# A nanobody meets the penicillinase repressor

Picture a tryptophan, the largest of the side chains, on a helix of the penicillinase repressor from Eubacteriales. That protein is our target, and our binder is a nanobody. Every structure and outcome you will see comes from a computational model rather than a measurement, so real binding may differ.

Here is the target: MEAKYNLSSQEYEIMSILWKENREMTLAEIADLLWDAGFEISIGTVKTYLQRIVKKGALIAPKHGHKLMYMPSSSEEAFAQKWTQDFLNKSFRGSLKAFICTLTGNHDLSEEEKKMLRNLYDDK

And here is the starting nanobody: QVQLVESGGGVVQTGDSLMLSCTVSGHTSSIFATGWFRQTPRKQREFVAAILWSDDDTIYGNSVKGRFTVSRDNAKNMVYLRMNSLKPEDTAVYFCAVDLKDSTPLRKESAYDYWGQGTQVTVSS

The predicted pose of the binder on its target:
Amino acid sequence: MEAKYNLSSQEYEIMSILWKENREMTLAEIADLLWDAGFEISIGTVKTYLQRIVKKGALIAPKHGHKLMYMPSSSEEAFAQKWTQDFLNKSFRGSLKAFICTLTGNHDLSEEEKKMLRNLYDDK
Amino acid sequence: QVQLVESGGGVVQTGDSLMLSCTVSGHTSSIFATGWFRQTPRKQREFVAAILWSDDDTIYGNSVKGRFTVSRDNAKNMVYLRMNSLKPEDTAVYFCAVDLKDSTPLRKESAYDYWGQGTQVTVSS
């Protein structure tokens, strides 16, 4: 599995499972899900991955009494959108025009590509 | 250098509850986790439950989730397995075991360094 967004490949695999569940879960529940999905890793290793993912913003870890509960901070779609916006801000000063110019390499868009962009804007 | 003694096994009826105890003695300061496994004559040893000694977080085997609860008394170095809604399928010899370090998944027998002798649980219909 390849890395995606700011997540390592293993972190992305973990998050793909947790985004599918989309609920609060204990460390033990997450370890069970990972075990069932074929991740034969220790619970301490699971905890280390979850802590890294929390630092990267894909999970939150609210406390309920003495126990941490984990849940995705958002849908995968929303997380990808945030990552893309952060990328645009860092690399293109938040300019969509600058980003599109880089994607096209300052080459002309095909007529099909132009039509697609117009359709996306109009469907808003 | 860790000794484990299970107790509390016996014969019960379907639907009953039973609590097993595991007394842990010896060099207990380095224990990472205690696990419960069960064995029938015709099957490999099955993971039942485990508890972490640092924060009492727990893991359960799929066949016992919602019915069994593992807990411990830190002051007494006792680990408990409360078994509710017992079924004939739960009939087995139950073992407790300790893992001294977190290097292997707790569901695997190979995670555990010391084992008890086992206690028989028999659930009649």

We number residues sequentially along each chain, without an antibody numbering scheme. All substitutions are in the nanobody, and each mutant is built on and compared with the best design so far, the incumbent.

## Aspartate 57 to isoleucine, lysine 101 to arginine, threonine 104 to leucine

With these three substitutions introduced, predicted affinity rises sharply. The model cannot place the starting nanobody reliably, but it does place this mutant.

In CDR2, Ile57 rests against the target's Leu27, a hydrophobic neighbor that plausibly suits it better than a charged aspartate. In CDR3, Leu104 only grazes the target's Ser42, and Arg101 finds no lasting partner. We cannot divide the credit, and all three go forward in the new incumbent.

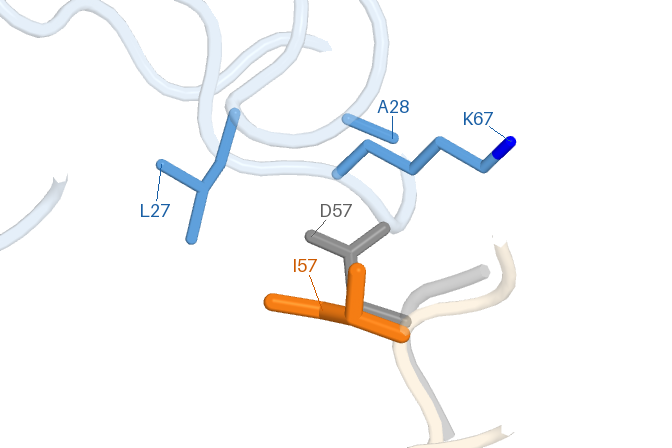
Aspartate 57 to isoleucine near the target's Leu27, Ala28 and Lys67, with the old side chain in gray, the new one in orange and target residues in blue. Throughout, dashed lines are the polar contacts of just the one model drawn; a bond that most other predictions lack is treated as absent in the text.

## Phenylalanine 32 to alanine, proline 105 to serine, lysine 108 to asparagine

The modeled complex suggests that this trio loosens binding greatly, and no dependable pose remains.

In the incumbent, Phe32 of CDR1 lies against the target's Ile43. In CDR3, Pro105 nestles against the target's Trp35, Glu40 and Ile41, while Lys108 leans on Trp35 and forms a salt bridge with Glu40. The mutant gives up an aromatic ring, a rigid ring and a positive charge, and any of those losses could matter.

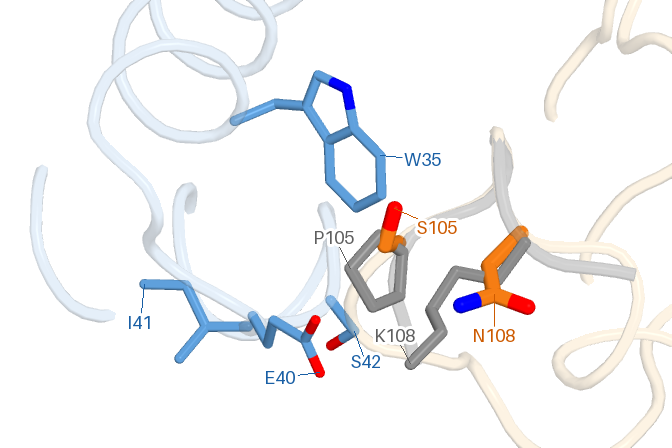
Proline 105 to serine and lysine 108 to asparagine, overlaid on the incumbent's pose beside the target's Trp35, Glu40, Ile41 and Ser42.

## Aspartate 99 to asparagine, leucine 104 to threonine, glutamate 109 to proline

This mutant's affinity is estimated to be far below the incumbent's, and its placement becomes uncertain.

The contacts offer little explanation: Asp99 and Glu109 have no steady hold on the target, and Leu104 merely brushes its Ser42. Perhaps these substitutions disturb the shape of CDR3, since proline restricts the backbone, but we cannot single one out.

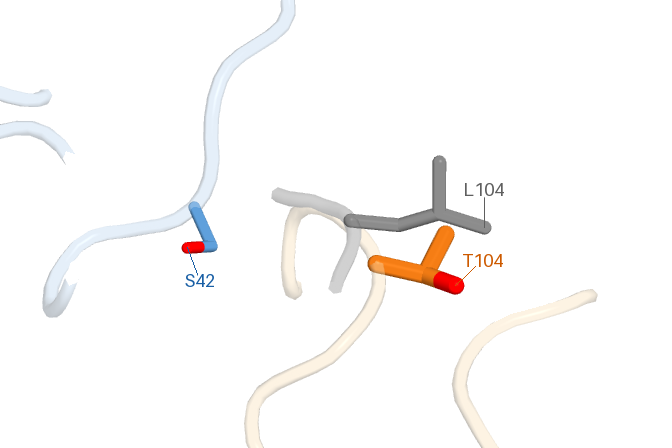
Leucine 104 to threonine, beside the target's Ser42.

## Proline 105 to aspartate

This substitution makes predicted binding much weaker, leaving no trustworthy pose.

Now we see position 105 on its own. Aspartate replaces a nonpolar ring with a negative charge where the incumbent meets the target's Trp35, Ile41 and already negative Glu40. It also frees the backbone, so both chemistry and loop shape may contribute.

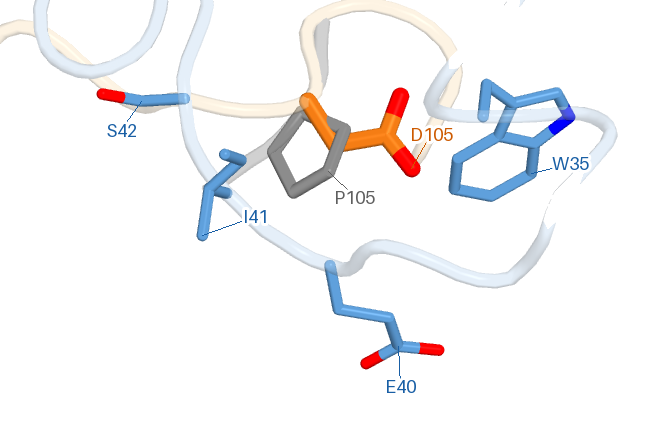
Proline 105 to aspartate, overlaid on the incumbent's pose beside the target's Trp35, Glu40, Ile41 and Ser42.

## Aspartate 102 to glycine

For this CDR3 substitution, the computed verdict is a steep decline from the incumbent, with no settled pose.

Asp102 hydrogen-bonds to the target's Ser42 through both its backbone and its side chain, and the side chain also reaches the backbone of the target's Gly44. Glycine has no side chain to offer and makes the loop more flexible, so a polar anchor is probably lost.

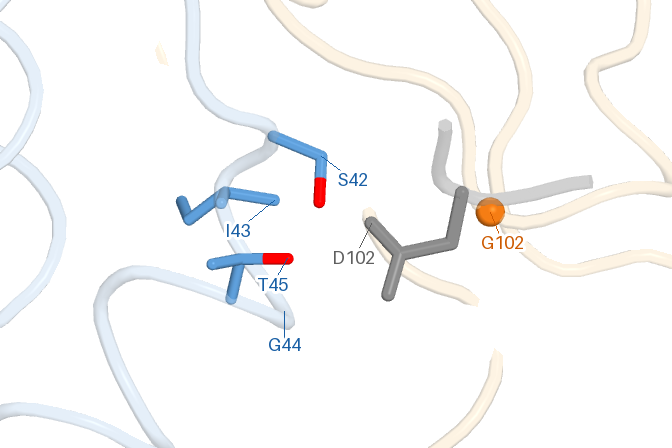
Aspartate 102 to glycine, overlaid on the incumbent's pose beside the target's Ser42, Ile43, Gly44 and Thr45.

## Arginine 101 to aspartate, leucine 104 to valine, proline 105 to threonine

When these three come together, predicted binding suffers badly, and the model cannot seat the nanobody with confidence.

Arg101 and Leu104 make little direct contact, whereas Pro105 fits against the target's Trp35, Glu40 and Ile41. The proline is the natural suspect, though the charge reversal at 101 or the shorter side chain at 104 could share the blame.

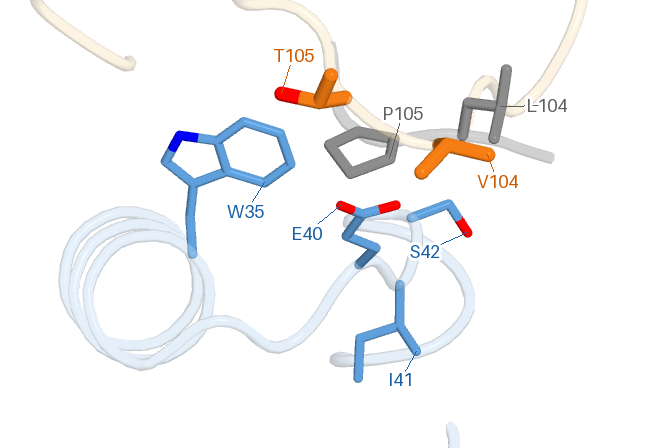
Proline 105 to threonine and leucine 104 to valine, near the target's Trp35, Glu40, Ile41 and Ser42.

## Isoleucine 59 to phenylalanine

With phenylalanine at this CDR2 position, predicted affinity rises clearly. Ile59 touches only the target's Ile43, while Phe59 keeps that contact and extends to Ala28 and Trp35. The broad ring seems to span a hydrophobic patch that isoleucine covers only in part.

Notice how the rest of the interface adjusts. The nanobody's Leu106 now meets Trp35, and its Arg107 forms a salt bridge with the target's Asp36. The side chain of Asp102 trades its hydrogen bond to Ser42 for one to the backbone of Ile43. There are costs, too: the nanobody's Leu52 leaves Ile43, and its Asp55 loses a salt bridge to the target's Lys47. This mutant becomes the incumbent.

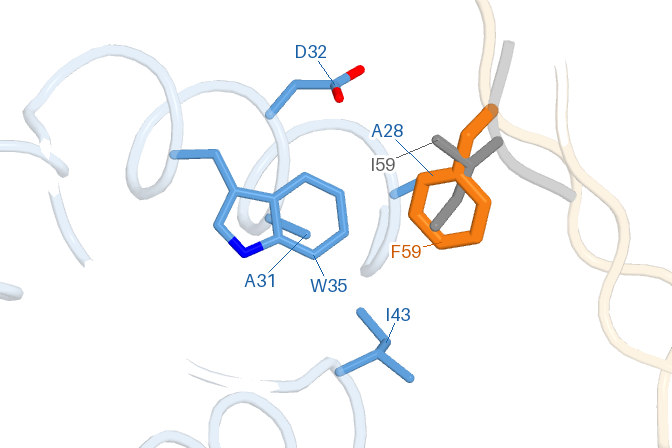
Isoleucine 59 to phenylalanine, among the target's Ala28, Ala31, Asp32, Trp35 and Ile43.

## Aspartate 102 to methionine

The model suggests that methionine here loosens binding drastically, and it offers no reliable pose.

The incumbent's Asp102 side chain hydrogen-bonds to the backbone of the target's Ile43 and Gly44. Backbone NH groups are good partners for a carboxylate, and methionine is a poor stand-in. Taken with glycine, this points to a need for short, polar chemistry rather than bulk.

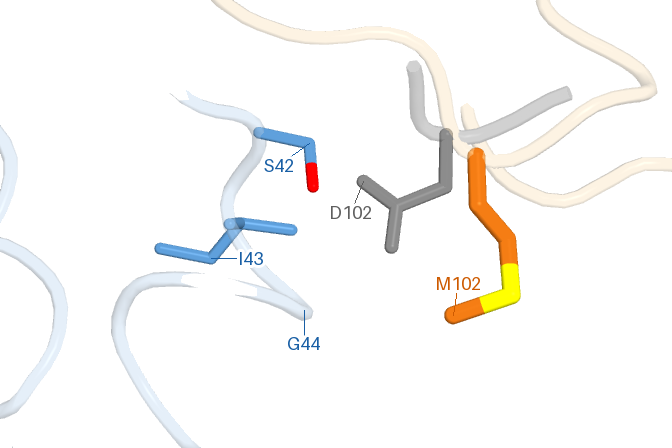
Aspartate 102 to methionine, overlaid on the incumbent's pose beside the target's Ser42, Ile43 and Gly44.

## Threonine 58 to methionine

This mutant's affinity is estimated to be close to the incumbent's. Either residue at this CDR2 position only skims the target's Ala28, so the longer side chain apparently finds nothing more to hold. We keep Thr58.

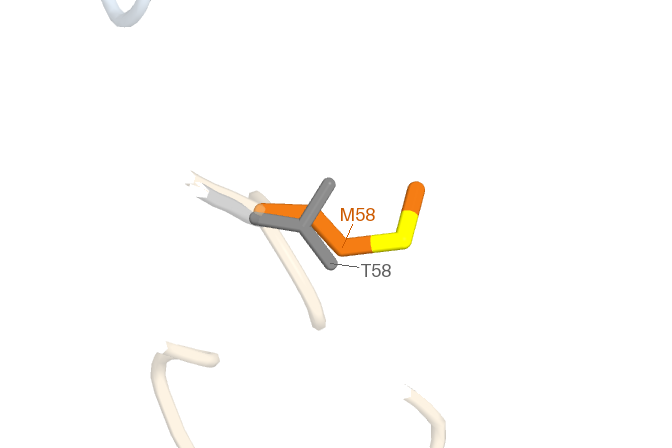
Threonine 58 to methionine, with no target residue near enough to be drawn.

## Proline 105 to valine

Valine makes predicted binding much weaker. Here we do get a pose to inspect: Val105 still meets the target's Trp35 and Glu40, but loses proline's contact with Ile41.

Valine is nonpolar and close to proline in size, so those properties are evidently not enough. The ring's particular shape, or its restraint on the backbone, is the likelier requirement.

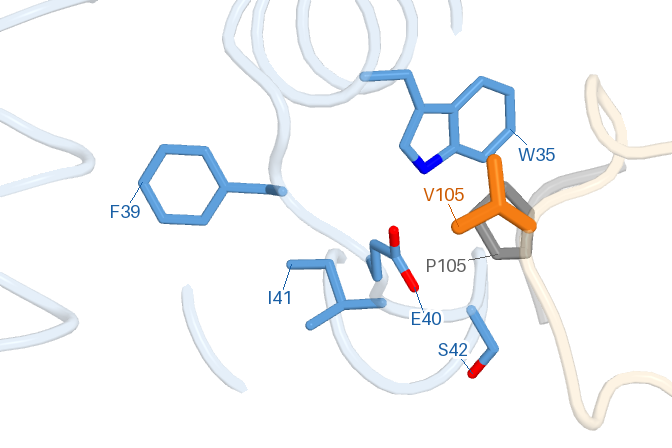
Proline 105 to valine, beside the target's Trp35, Phe39, Glu40, Ile41 and Ser42.

## Phenylalanine 59 to isoleucine, serine 103 to aspartate, proline 105 to serine

For this combination, the forecast is a large decline from the incumbent, with no convincing pose.

The mutant removes both rings, Phe59 and Pro105, from around the target's Trp35. It also adds a charge at CDR3 position 103, which scarcely reaches the target's Ser42. Earlier mutants implicate the rings, but the aspartate's share is unknown.

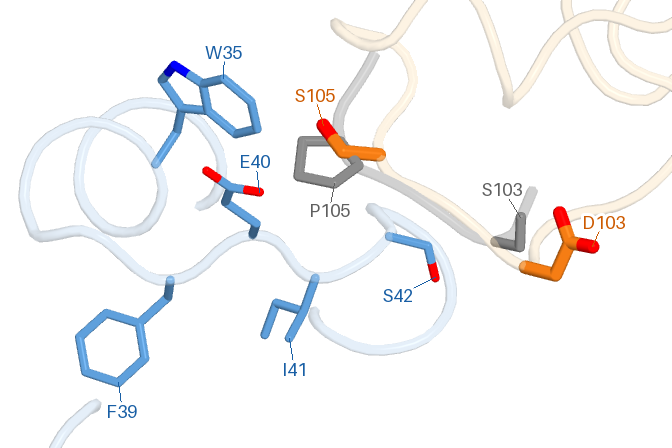
Proline 105 to serine and serine 103 to aspartate, near the target's Trp35, Phe39, Glu40, Ile41 and Ser42.

## Isoleucine 57 to phenylalanine, phenylalanine 59 to tyrosine, aspartate 102 to tyrosine

With these aromatic substitutions, predicted binding suffers severely, and the pose is no longer dependable.

Ile57, by now only brushing the target's Leu27 and Ala28, grows bulkier. Tyr59 brings a hydroxyl to the patch of Ala28, Trp35 and Ile43, and Tyr102 removes the carboxylate that grips the target's backbone. That loss alone might suffice, so we cannot judge the other two.

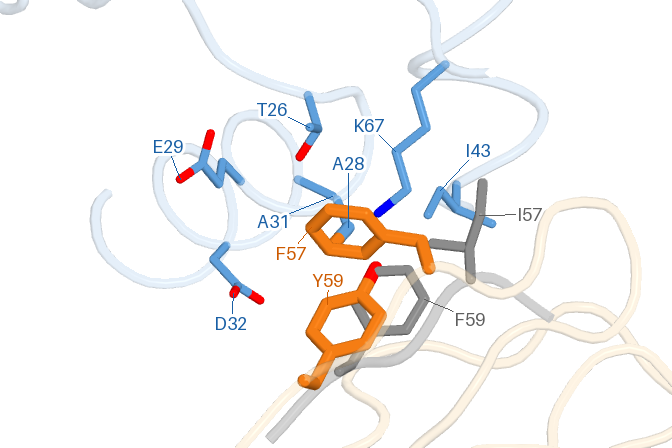
Phenylalanine 59 to tyrosine and isoleucine 57 to phenylalanine, near target residues including Ala28, Ala31, Asp32 and Ile43.

## Phenylalanine 59 to isoleucine, leucine 100 to phenylalanine, proline 105 to glycine

With this set introduced, predicted affinity falls sharply, and no firm placement emerges.

Again both rings beside the target's Trp35 are gone, and glycine probably slackens CDR3 where proline holds it stiff. Leu100, in the same loop, has no consistent target contact, and the effect of enlarging it cannot be separated from the rest.

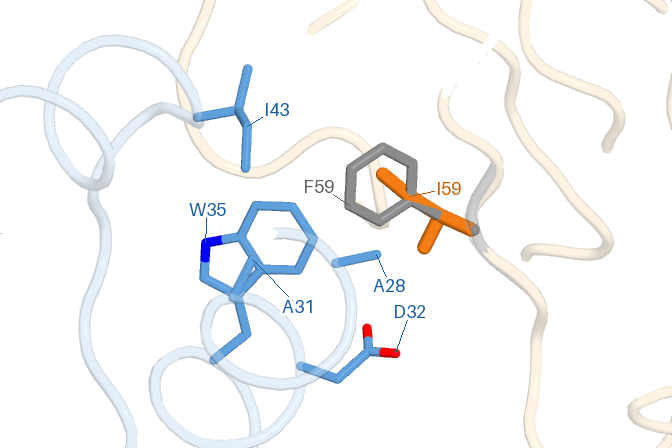
Phenylalanine 59 to isoleucine, overlaid on the incumbent's pose among the target's Ala28, Ala31, Asp32, Trp35 and Ile43.

## Phenylalanine 59 to leucine

The modeled complex suggests that leucine loosens binding, clearly though not drastically. Leu59 still touches the target's Ala28 and Ile43 but falls short of Trp35.

Elsewhere, the adjustments we saw with phenylalanine run backward. The nanobody's Leu106 leaves Trp35, its Arg107 loses Asp36, and its Asp102 side chain returns from Ile43 to Ser42, while Leu52 and Asp55 regain their old partners. Isoleucine and leucine thus tell the same story: reaching the tryptophan seems to favor the better arrangement.

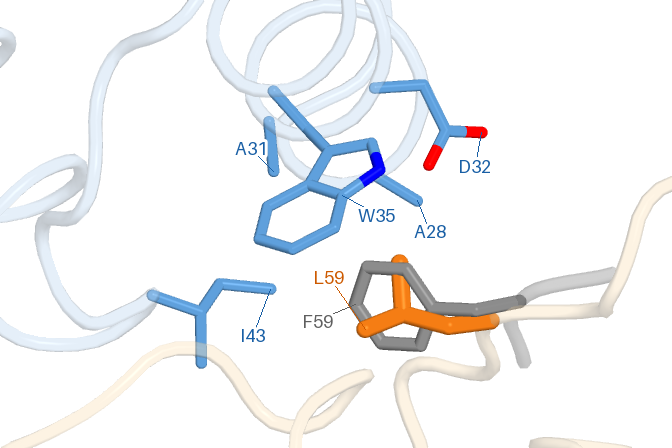
Phenylalanine 59 to leucine, among the target's Ala28, Ala31, Asp32, Trp35 and Ile43.

## Proline 105 to leucine

This mutant's affinity is estimated to be far lower than the incumbent's, and its pose is unresolved.

Leucine offers ample hydrophobic surface to the target's Trp35 and Ile41, yet it cannot replace proline. Charged, polar, tiny and nonpolar replacements have now all fared poorly, some in combinations, which argues for the ring's geometry.

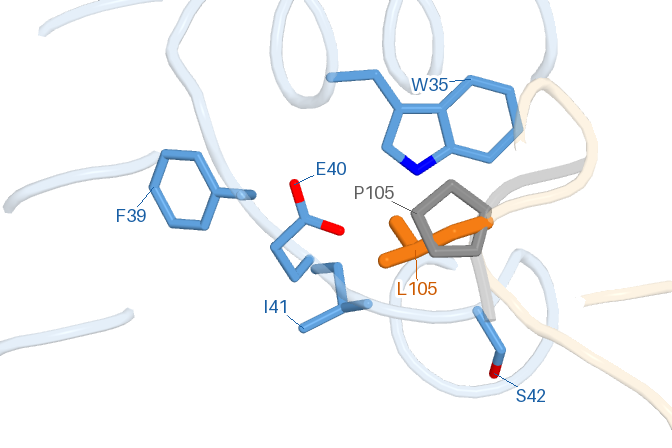
Proline 105 to leucine, overlaid on the incumbent's pose beside the target's Trp35, Phe39, Glu40, Ile41 and Ser42.

## Serine 103 to histidine

Histidine makes predicted binding essentially no different. Like serine, it has only a glancing contact with the target's Ser42, which suggests there is spare room here but little to gain. We keep Ser103.

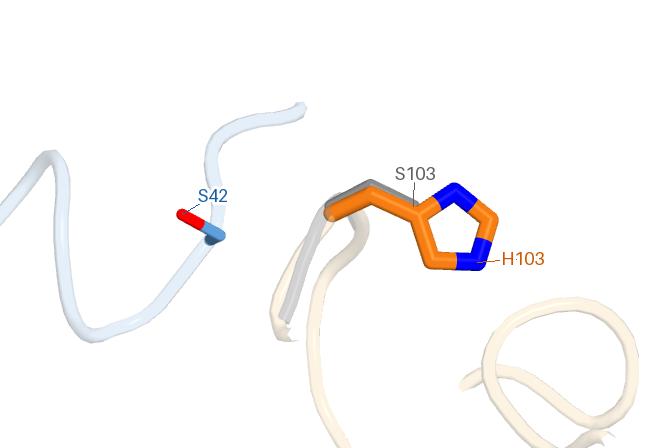
Serine 103 to histidine, beside the target's Ser42.

## What this target wants from a binder

The best design overall carries Ile57, Phe59, Arg101 and Leu104. It is predicted to bind far better than the start, although the model is only moderately confident of its interface.

Here is its sequence: QVQLVESGGGVVQTGDSLMLSCTVSGHTSSIFATGWFRQTPRKQREFVAAILWSDDITFYGNSVKGRFTVSRDNAKNMVYLRMNSLKPEDTAVYFCAVDLRDSLPLRKESAYDYWGQGTQVTVSS

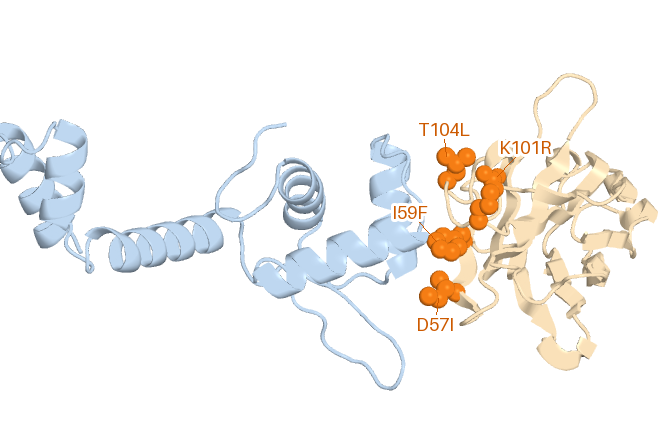
The whole final complex, with the target in pale blue, the nanobody in pale orange and the side chains that differ from the start as orange spheres.

So we return to the target's tryptophan, Trp35. The predictions favor surrounding it with the nanobody's Phe59, Pro105, Leu106 and Arg107. Position 59 does best with a phenylalanine ring, broad enough to span the target's Ala28, Trp35 and Ile43. Position 105 calls for proline, fitted against Trp35, Glu40 and Ile41. Position 102 calls for aspartate, whose carboxylate meets the backbone of the target's Ile43 and Gly44 while its own backbone bonds to Ser42.

Around this core, the nanobody's Phe32 also covers Ile43, and positive side chains answer the target's acidic ones: framework Lys65 pairs with Asp32, Arg107 with Asp32 and Asp36, and Lys108 with Glu40. None of these is tested alone, so their individual worth is less certain.

The predictions argue against replacing Pro105, stripping the carboxylate from 102, or settling for an aliphatic side chain at 59. Larger side chains at 58 and 103 appear tolerated, but bring no predicted gain.